# A nanobody against an OmpR family response regulator

The target was a DNA-binding response regulator of the OmpR family from Nonomuraea.

Target sequence: MFQRIRSRSAPTESAAPPEPPRPQPPVRPRPAAQVIRAGKLVLDMGEHAAYVTGRRLDLPFVEFKLLAQLAAHQGVPQSMGRLLMAGWGTGDVPGGRDMVKSAVYRLRSRLSQADLNTTYIRTLRGVGYVMPVQPTYLYRD

Starting nanobody, numbered sequentially along the chain: QVQLVESGGGLVQAEGSLRLSCLVSGDVFSSSLIGWYRQAPGKQREFVARIAWDGYTHYADSVRGRFTISKDNSKKTLYLQMGSLQPEDTAVYYCRLLYNPSYWGQGTQVTVSS

In silico complex, binder last:
């Protein structure tokens, strides 16, 4: 069964209602959104947006969800069943392995176009896929 | 607990300039992806500019050539130099830091009179 996931109503750099300044009612802080960092890759889970060194990737929602699953579990193999569940919300279905393979192929292509020199997704034959642990970026001064 | 405080907004005549600042508390500034967004009345919030930890910058088409994003890691401050301002640039400007989690500032009003 395919799960159709709508992005938020503004699929680009997302929109939210304005928060104009005004005389003070108690103002709640904006809710924090989870961010996953994997080397040069940054995933905004609140707006479903992926960036490589600040450049936005135009990902279909399924590819974003697969990337998020892999990036949240760097170094840990993700089985085909896990990736089916992450991307489509389903367990074993006919053609499910081919669906995962096709989506990962397209995801790799987009990642390679953004960053040719980094391996983000490695195939583990007979198991599934893994994101190798990515370098930690620290910038000082 | 990271806080973002914008400043530098105000009223300016068309073709004028403003410089916005965003001061970030905490030791996450230098290694984060950070940028500016804006929201005009009745419109969706839109991306303006973003700077990565290594200094690469990205701009929305509507501001490229007129706005310059920069940062000073030692002062933990993000800047937006806005030139050739037009009435269409009137909006609340927000800084946003993409770390884990993400953070938004409270916003600063920019009003460009014709």
């Amino acid at each position: 069964m395919f799960q159709r996931i709508r992005s938020r109503s503004a699929p680009t750099e997302s929109a939210a209602p304005p928060e104009p300044p005004r005389p003070q009612p108690p103002v709640r802080p904006r809710p924090a959104a989870q961010v996953i960092r994997a080397g040069k890759l940054v995933l905004d889970m609140g707006e479903h947006a992926a960036y490589v060194t600040g450049r936005r990737l135009d990902l279909p929602f399924v590819e974003f969800k697969l990337l998020a699953q892999l990036a949240a579990h760097q170094g840990v193999p993700q089985s085909m069943g896990r990736l089916l569940m992450a991307g489509w919300g389903t367990g074993d279905v006919p053609g499910g392995r081919d669906m995962v393979k096709s989506a990962v192929y397209r995801l790799r292509s987009r990642l390679s176009q953004a960053d040719l020199n980094t391996t983000y997704i490695r195939t583990l034959r007979g198991v599934g896929y893994v994101m190798p642990v990515q370098p930690t970026y620290l910038y000082r001064d | 607990q990271v806080q973002l405080v914008e400043s530098g907004g105000g009223l300016v005549q068309a073709e004028g300039s403003l410089r916005l600042s965003c001061l970030v508390s905490g030791d996450v500034f230098s290694s984060s992806l950070i940028g500016w967004y804006r929201q005009a009345p009745g419109k969706q919030r839109e991306f303006v500019a973003r700077i990565a930890w290594d200094g690469y910058t990205h701009y929305a088409d509507s501001v490229r050539g007129r706005f310059t994003i920069s940062k000073d890691n030692s002062k933990k401050t993000l800047y937006l130099q806005m030139g050739s301002l037009q009435p269409e640039d009137t909006a609340v400007y927000y800084c946003r830091l993409l770390y884990n989690p993400s953070y938004w500032g409270q916003g600063t009003q920019v009003t460009v009179s014709s």

All structures and binding outcomes here were computed rather than measured, and reflect a prediction model's assessment of each variant's interface.

## The CDR3 loop

The first candidate, N100V, ranked far worse than the starting nanobody, which served as the reference. Binder Asn100 had rested on target Val35 and hydrogen-bonded to its backbone. Valine has no polar side-chain group to offer that backbone, which may explain why no reliable binding arrangement emerged.

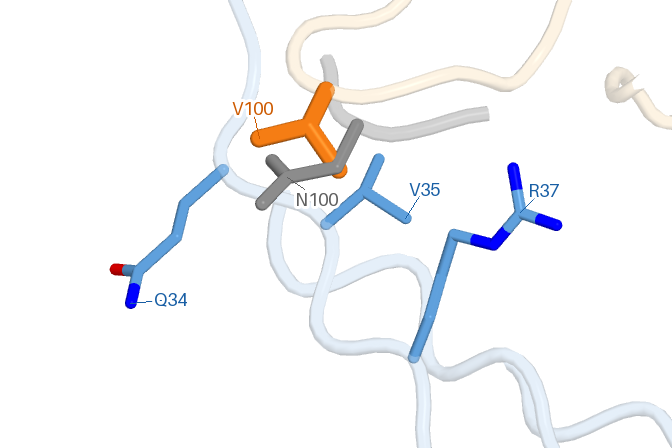
N100V near target Gln34, Val35 and Arg37, with the old side chain gray, the new one orange and target residues blue. In every panel, a dashed line is a polar contact in that particular model; the description keeps to bonds found in a majority of the models.

L98I brought a large predicted loss. Binder Leu98 had lain against target Asp44 and Tyr51, whereas the variant could not be placed with confidence. Isoleucine is just as large but branches closer to the backbone, so shape probably mattered here as well as hydrophobicity.

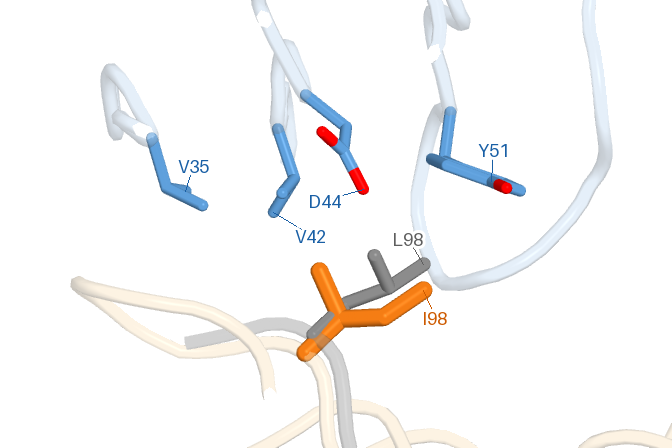
L98I with target Val35, Val42, Asp44 and Tyr51.

S102N was expected to reduce affinity sharply. Binder Ser102 had formed a main-chain hydrogen bond with target Ala33, and the variant had no dependable pose. Asparagine could in principle make the same bond, so its extra bulk may have been the obstacle.

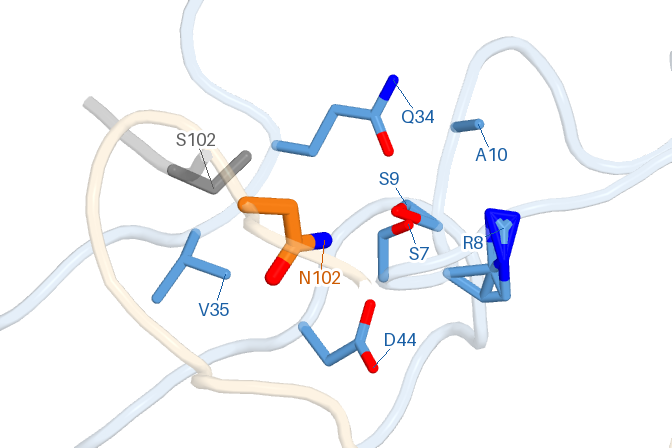
S102N with target residues including Gln34, Val35 and Asp44.

## The surface around target Tyr51 and Thr53

L33K+R50E+L98A was predicted to destabilize the complex severely. Binder Leu33 (CDR1), Arg50 (CDR2) and Leu98 had all touched target Tyr51. Leu33 had also covered target Val42 and Gly54, and Arg50 had hydrogen-bonded to the Gly54 backbone. Adding a charge, reversing another and shortening a leucine left no credible complex, though the mutations' separate effects were unknown.

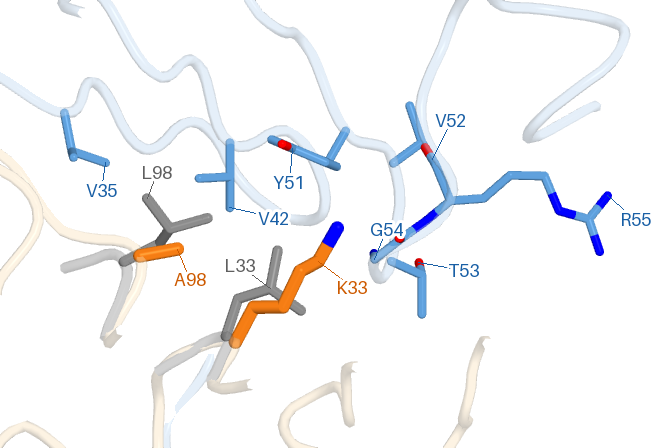
L33K and L98A laid onto the earlier pose, near target Val35, Val42, Tyr51 and Gly54.

With Y56F, predicted affinity was essentially unchanged, and the reference stood. Either ring at this CDR2 position only grazed target Thr53, suggesting that the hydroxyl contributed little. The pose shifted and binder Tyr99 left target Arg37 without evident cost.

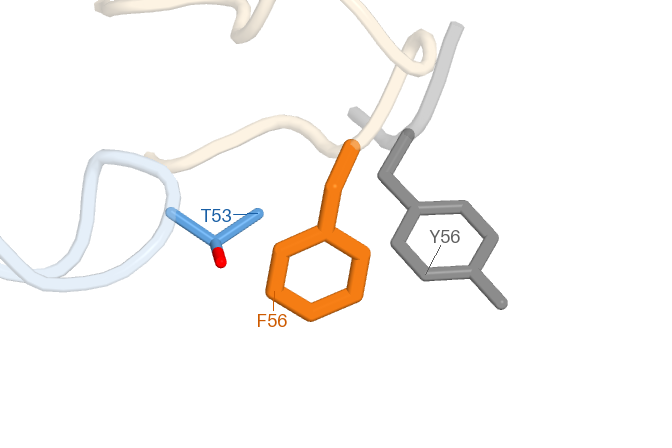
Y56F beside target Thr53.

## CDR3 along target Ala32 to Arg37

P101F gave a large predicted gain and became the reference. Binder Pro101 had touched only target Ala32, while phenylalanine spread across Ala32, Ala33 and Gln34. As the pose adjusted, binder Leu98 moved from target Asp44 to Val42, and binder Asn100 exchanged its earlier contacts with target Val35 for a backbone-to-backbone hydrogen bond. The broad ring probably covered this stretch better, and removing proline may have helped the main chains pair.

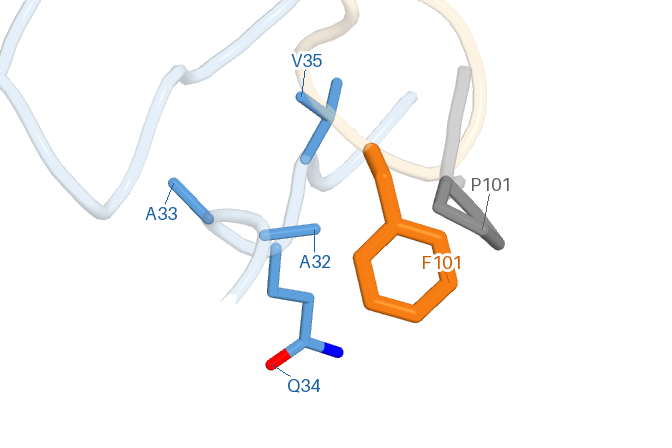
P101F with target Ala32, Ala33, Gln34 and Val35.

Predicted affinity fell steeply with L33F+Y99L+S102Y. The candidate enlarged binder Leu33 over target Val42, Tyr51 and Gly54, removed the ring that had leaned on target Arg37, and put a bulky residue where binder Ser102 had bonded to target Ala33. No trustworthy pose remained. Crowding was plausible, but no single mutation could be blamed.

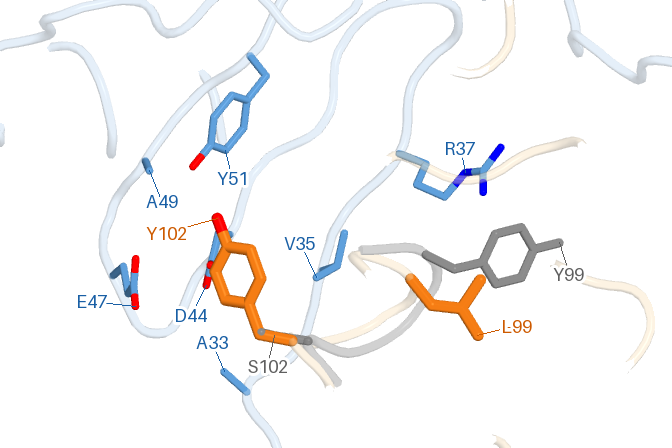
S102Y and Y99L laid onto the earlier pose, near target Ala33, Val35, Arg37 and Asp44.

S31D+H58Q+F101W also ranked far below the reference. Binder Trp101 covered the same target residues as phenylalanine, and binder Asp31 kept a backbone hydrogen bond to target Arg37 while reaching Leu138. The clearer damage was in CDR2. Binder His58 had hydrogen-bonded to the backbones of target Thr53 and Arg55, but glutamine only brushed the area, and binder Arg50 lost its hold on target Gly54. These losses may have outweighed the new packing nearby.

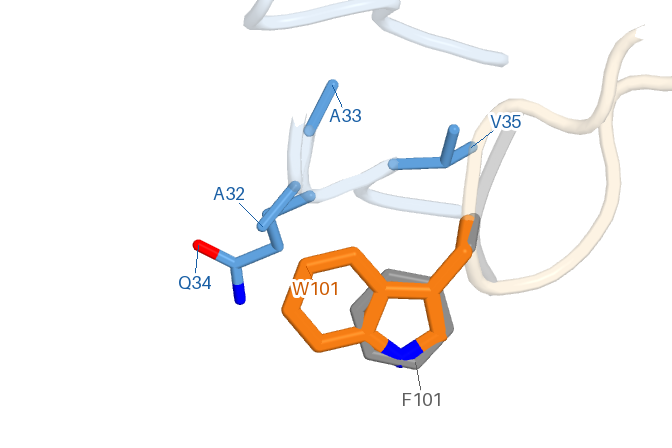
F101W with target Ala32, Ala33, Gln34 and Val35.

## Binder position 50 and target Gly54

R50K produced a large predicted loss despite preserving the charge. Binder Arg50 had lain against target Tyr51 and Gly54 and hydrogen-bonded to the Gly54 backbone, while the lysine variant found no convincing placement. Arginine's reach and flat, hydrogen-bonding guanidinium group appeared to matter more than charge alone.

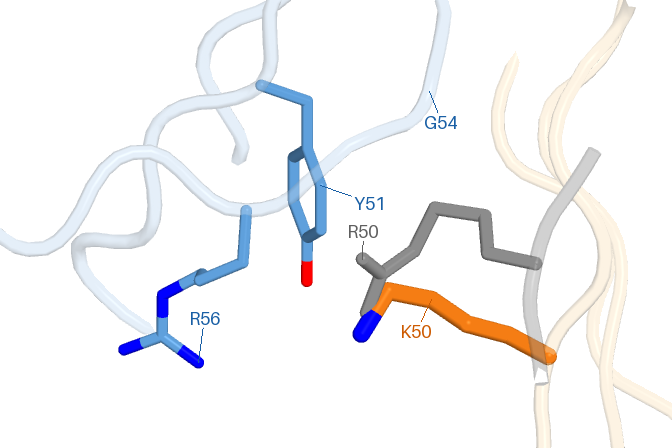
R50K with target Tyr51, Gly54 and Arg56.

R50G was likewise expected to reduce affinity greatly. Glycine made no lasting contact with the target, and the nanobody took a different pose, consistent with arginine anchoring the original orientation.

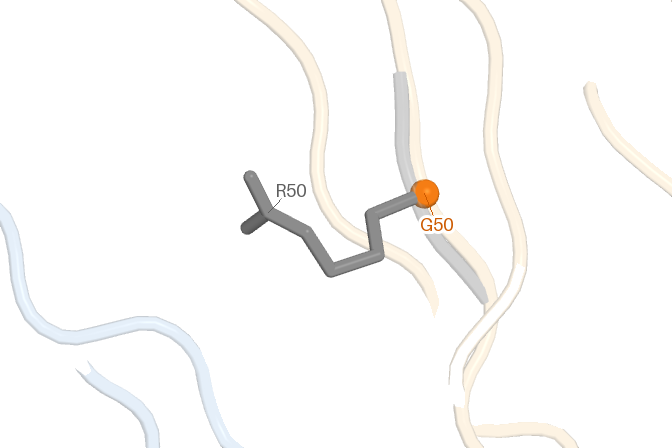
R50G with the old binder laid onto the new pose, where no target residue is close enough to be drawn.

## CDR1 and the CDR3 edge

S30V+F101Y+S102Y ranked far worse. In CDR1, valine replaced the hydrogen bond from binder Ser30 to the backbone of target Tyr139 with simple packing. Binder Tyr101 retained only target Gln34 from phenylalanine's footprint. Binder Tyr102 touched target Gln34, Val35 and Gly46, but the main-chain bonds from binder positions 100 and 102 both disappeared. The added packing apparently could not compensate for the lost hydrogen bonds.

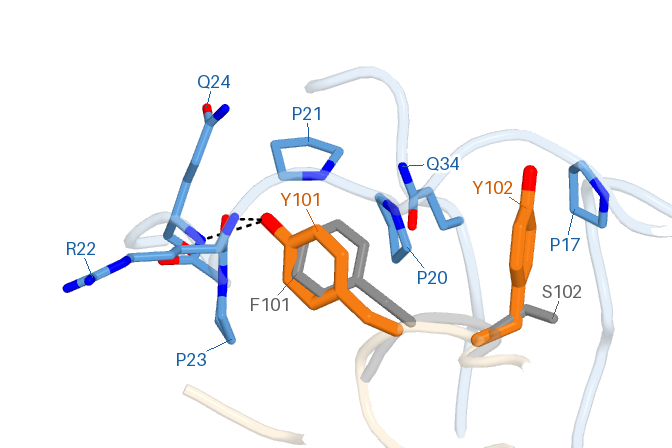
F101Y and S102Y with the old binder laid onto the new pose, near target Gln34 and residues from Pro17 to Gln24.

S30R left predicted affinity about level and was not kept. Binder Arg30 formed a salt bridge with target Asp141 in a shifted pose, giving up serine's bond to target Tyr139. One polar interaction seemed simply to replace another.

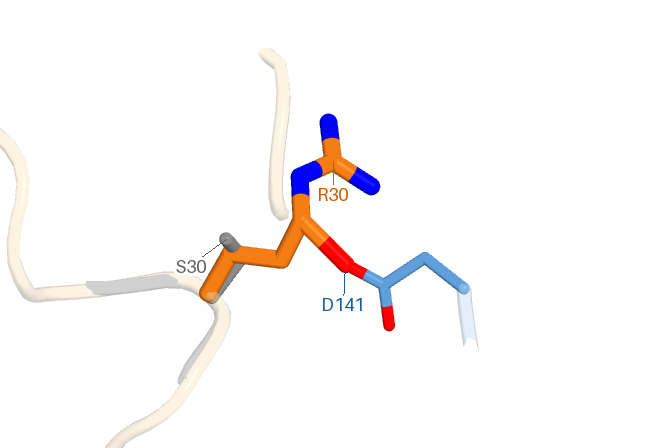
S30R and target Asp141, with the old binder laid onto the new pose.

## The patch around target Val42

L98V+Y99F+N100F was predicted to destabilize the complex markedly. Binder Leu98 had spanned target Val35, Val42 and Tyr51, but the shorter valine reached only Val35. Both new phenylalanines touched target Arg37, and binder position 100 kept its main-chain bond to target Val35. Poorer coverage of the hydrophobic patch was a likely cause, though it was not tested separately.

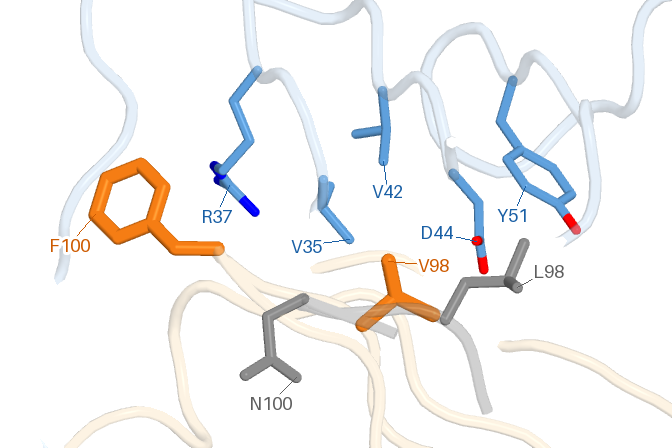
L98V and N100F with target Val35, Arg37, Val42, Asp44 and Tyr51.

Y56F+L98Y+S102I gave another large predicted loss. It altered the binder residues facing target Thr53, the Val35/Val42/Tyr51 patch and Ala33, respectively, and yielded no reliable pose. Y56F had been neutral alone in the starting design, so suspicion fell on CDR3, where every earlier candidate enlarging binder Ser102 had also fared poorly.

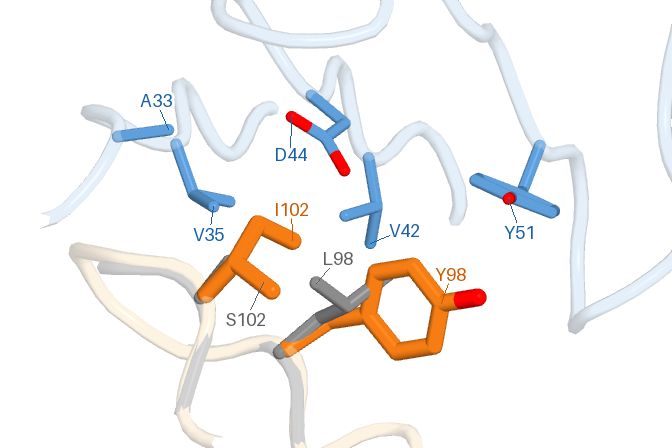
L98Y and S102I laid onto the earlier pose, near target Ala33, Val35, Val42 and Tyr51.

With S31L+L33I+H58Y, predicted affinity fell, though less steeply. Binder Leu31 kept the backbone bond to target Arg37 and added contact with Tyr137, while binder Ile33 touched the same residues as leucine. Binder Tyr58 rested on target Arg55 but lacked histidine's hydrogen bonds, and binder Leu98 slipped off target Val42. As with glutamine at position 58, the missing bonds offered a plausible explanation.

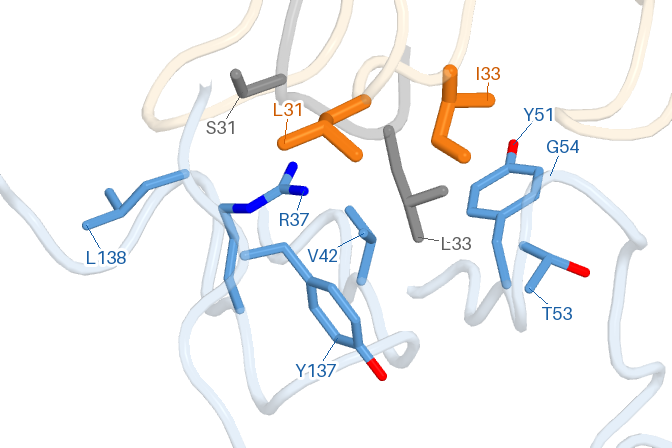
S31L and L33I with target residues including Arg37, Val42, Tyr51 and Tyr137.

## The target's C-terminal tail

F29R+D54E+L98Y was expected to enhance affinity and became the reference. Binder Phe29 had made no persistent contact, whereas Arg29 paired its backbone with that of target Tyr139. Binder position 54 moved from target Tyr139 to Lys40, a suitable neighbor for glutamate, although no salt bridge appeared. Binder Tyr98 covered the same patch as leucine, so a ring could fit there. In the shifted pose, binder Ser30 hydrogen-bonded to target Arg37 and touched Leu138, framework Asn73 met target Tyr139, and binder Trp53 left target Lys40 and Val42. Closer engagement of the tail may have helped, but the predicted gain belonged to the combination.

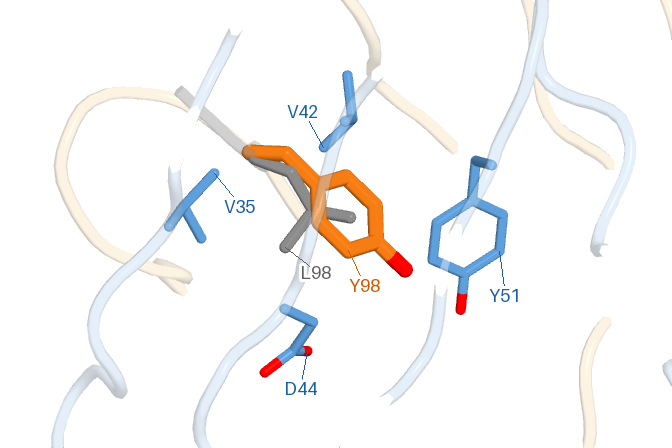
L98Y with the old binder laid onto the new pose, near target Val35, Val42, Asp44 and Tyr51.

S31L+W53E+Y98L ranked better than that reference and replaced it. The restored binder Leu98 added target Asp44 to its contacts with Val35, Val42 and Tyr51. Binder Leu31 only skimmed target Tyr139, on which serine had rested, and binder Glu53 kept just Tyr137 of tryptophan's contacts with target Tyr137, Leu138 and Tyr139. Binder Ser30 moved from target Arg37 and Leu138 to Tyr139, and binder Arg29 lost its backbone bond. With so much contact surrendered, these changes did not readily explain the predicted gain.

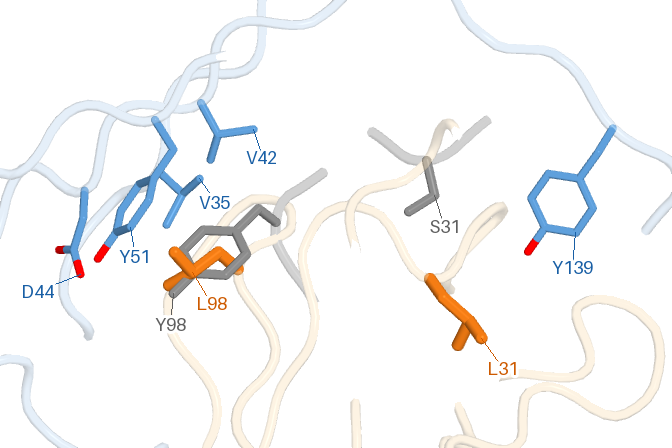
Y98L and S31L with target Val35, Val42, Asp44, Tyr51 and Tyr139.

## The whole interface

This candidate was the best overall. It carried F29R, S31L, W53E, D54E and P101F, had a confidently modelled interface and ranked far better than the start.

Final sequence: QVQLVESGGGLVQAEGSLRLSCLVSGDVRSLSLIGWYRQAPGKQREFVARIAEEGYTHYADSVRGRFTISKDNSKKTLYLQMGSLQPEDTAVYYCRLLYNFSYWGQGTQVTVSS

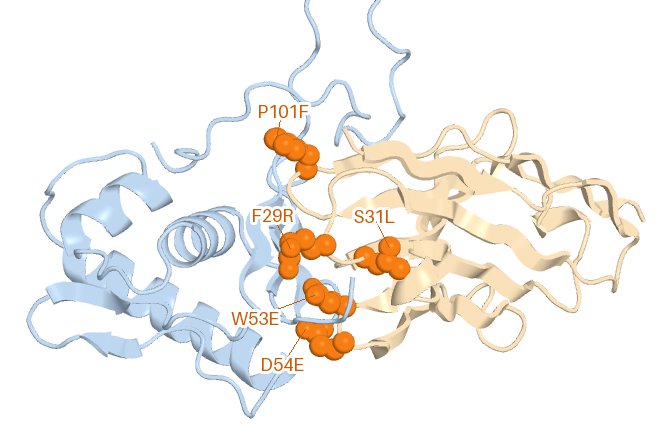
The final complex, with the target pale blue, the binder pale orange and side chains that differ from the start as orange spheres.

The predictions favored a binder that covered target Val35, Val42 and Tyr51 with hydrophobic side chains and hydrogen-bonded to the target backbone on either side. Leucines at binder positions 33 and 98 supplied that cover, with tyrosine at 98 workable in one combination. On one flank, binder Arg50 bonded to target Gly54, and binder His58 to target Thr53 and Arg55. On the other, binder Asn100 and Ser102 paired with the main chain of target Val35 and Ala33, while binder Phe101, from the only mutation to give a predicted gain alone, lay across target Ala32 to Gln34. Binder Tyr99 rested on target Arg37, and binder Arg96, never varied, formed salt bridges with target Asp44 and Glu47.

The predictions disfavored replacing binder Arg50, even with lysine, placing β-branched residues at 98 or 100, enlarging Ser102, or giving up His58's hydrogen bonds, although that last evidence came only from combinations. They allowed more freedom at binder position 56 and, near the target's tail, at positions 29 to 31, 53 and 54, where additional contacts were no guarantee of higher predicted affinity.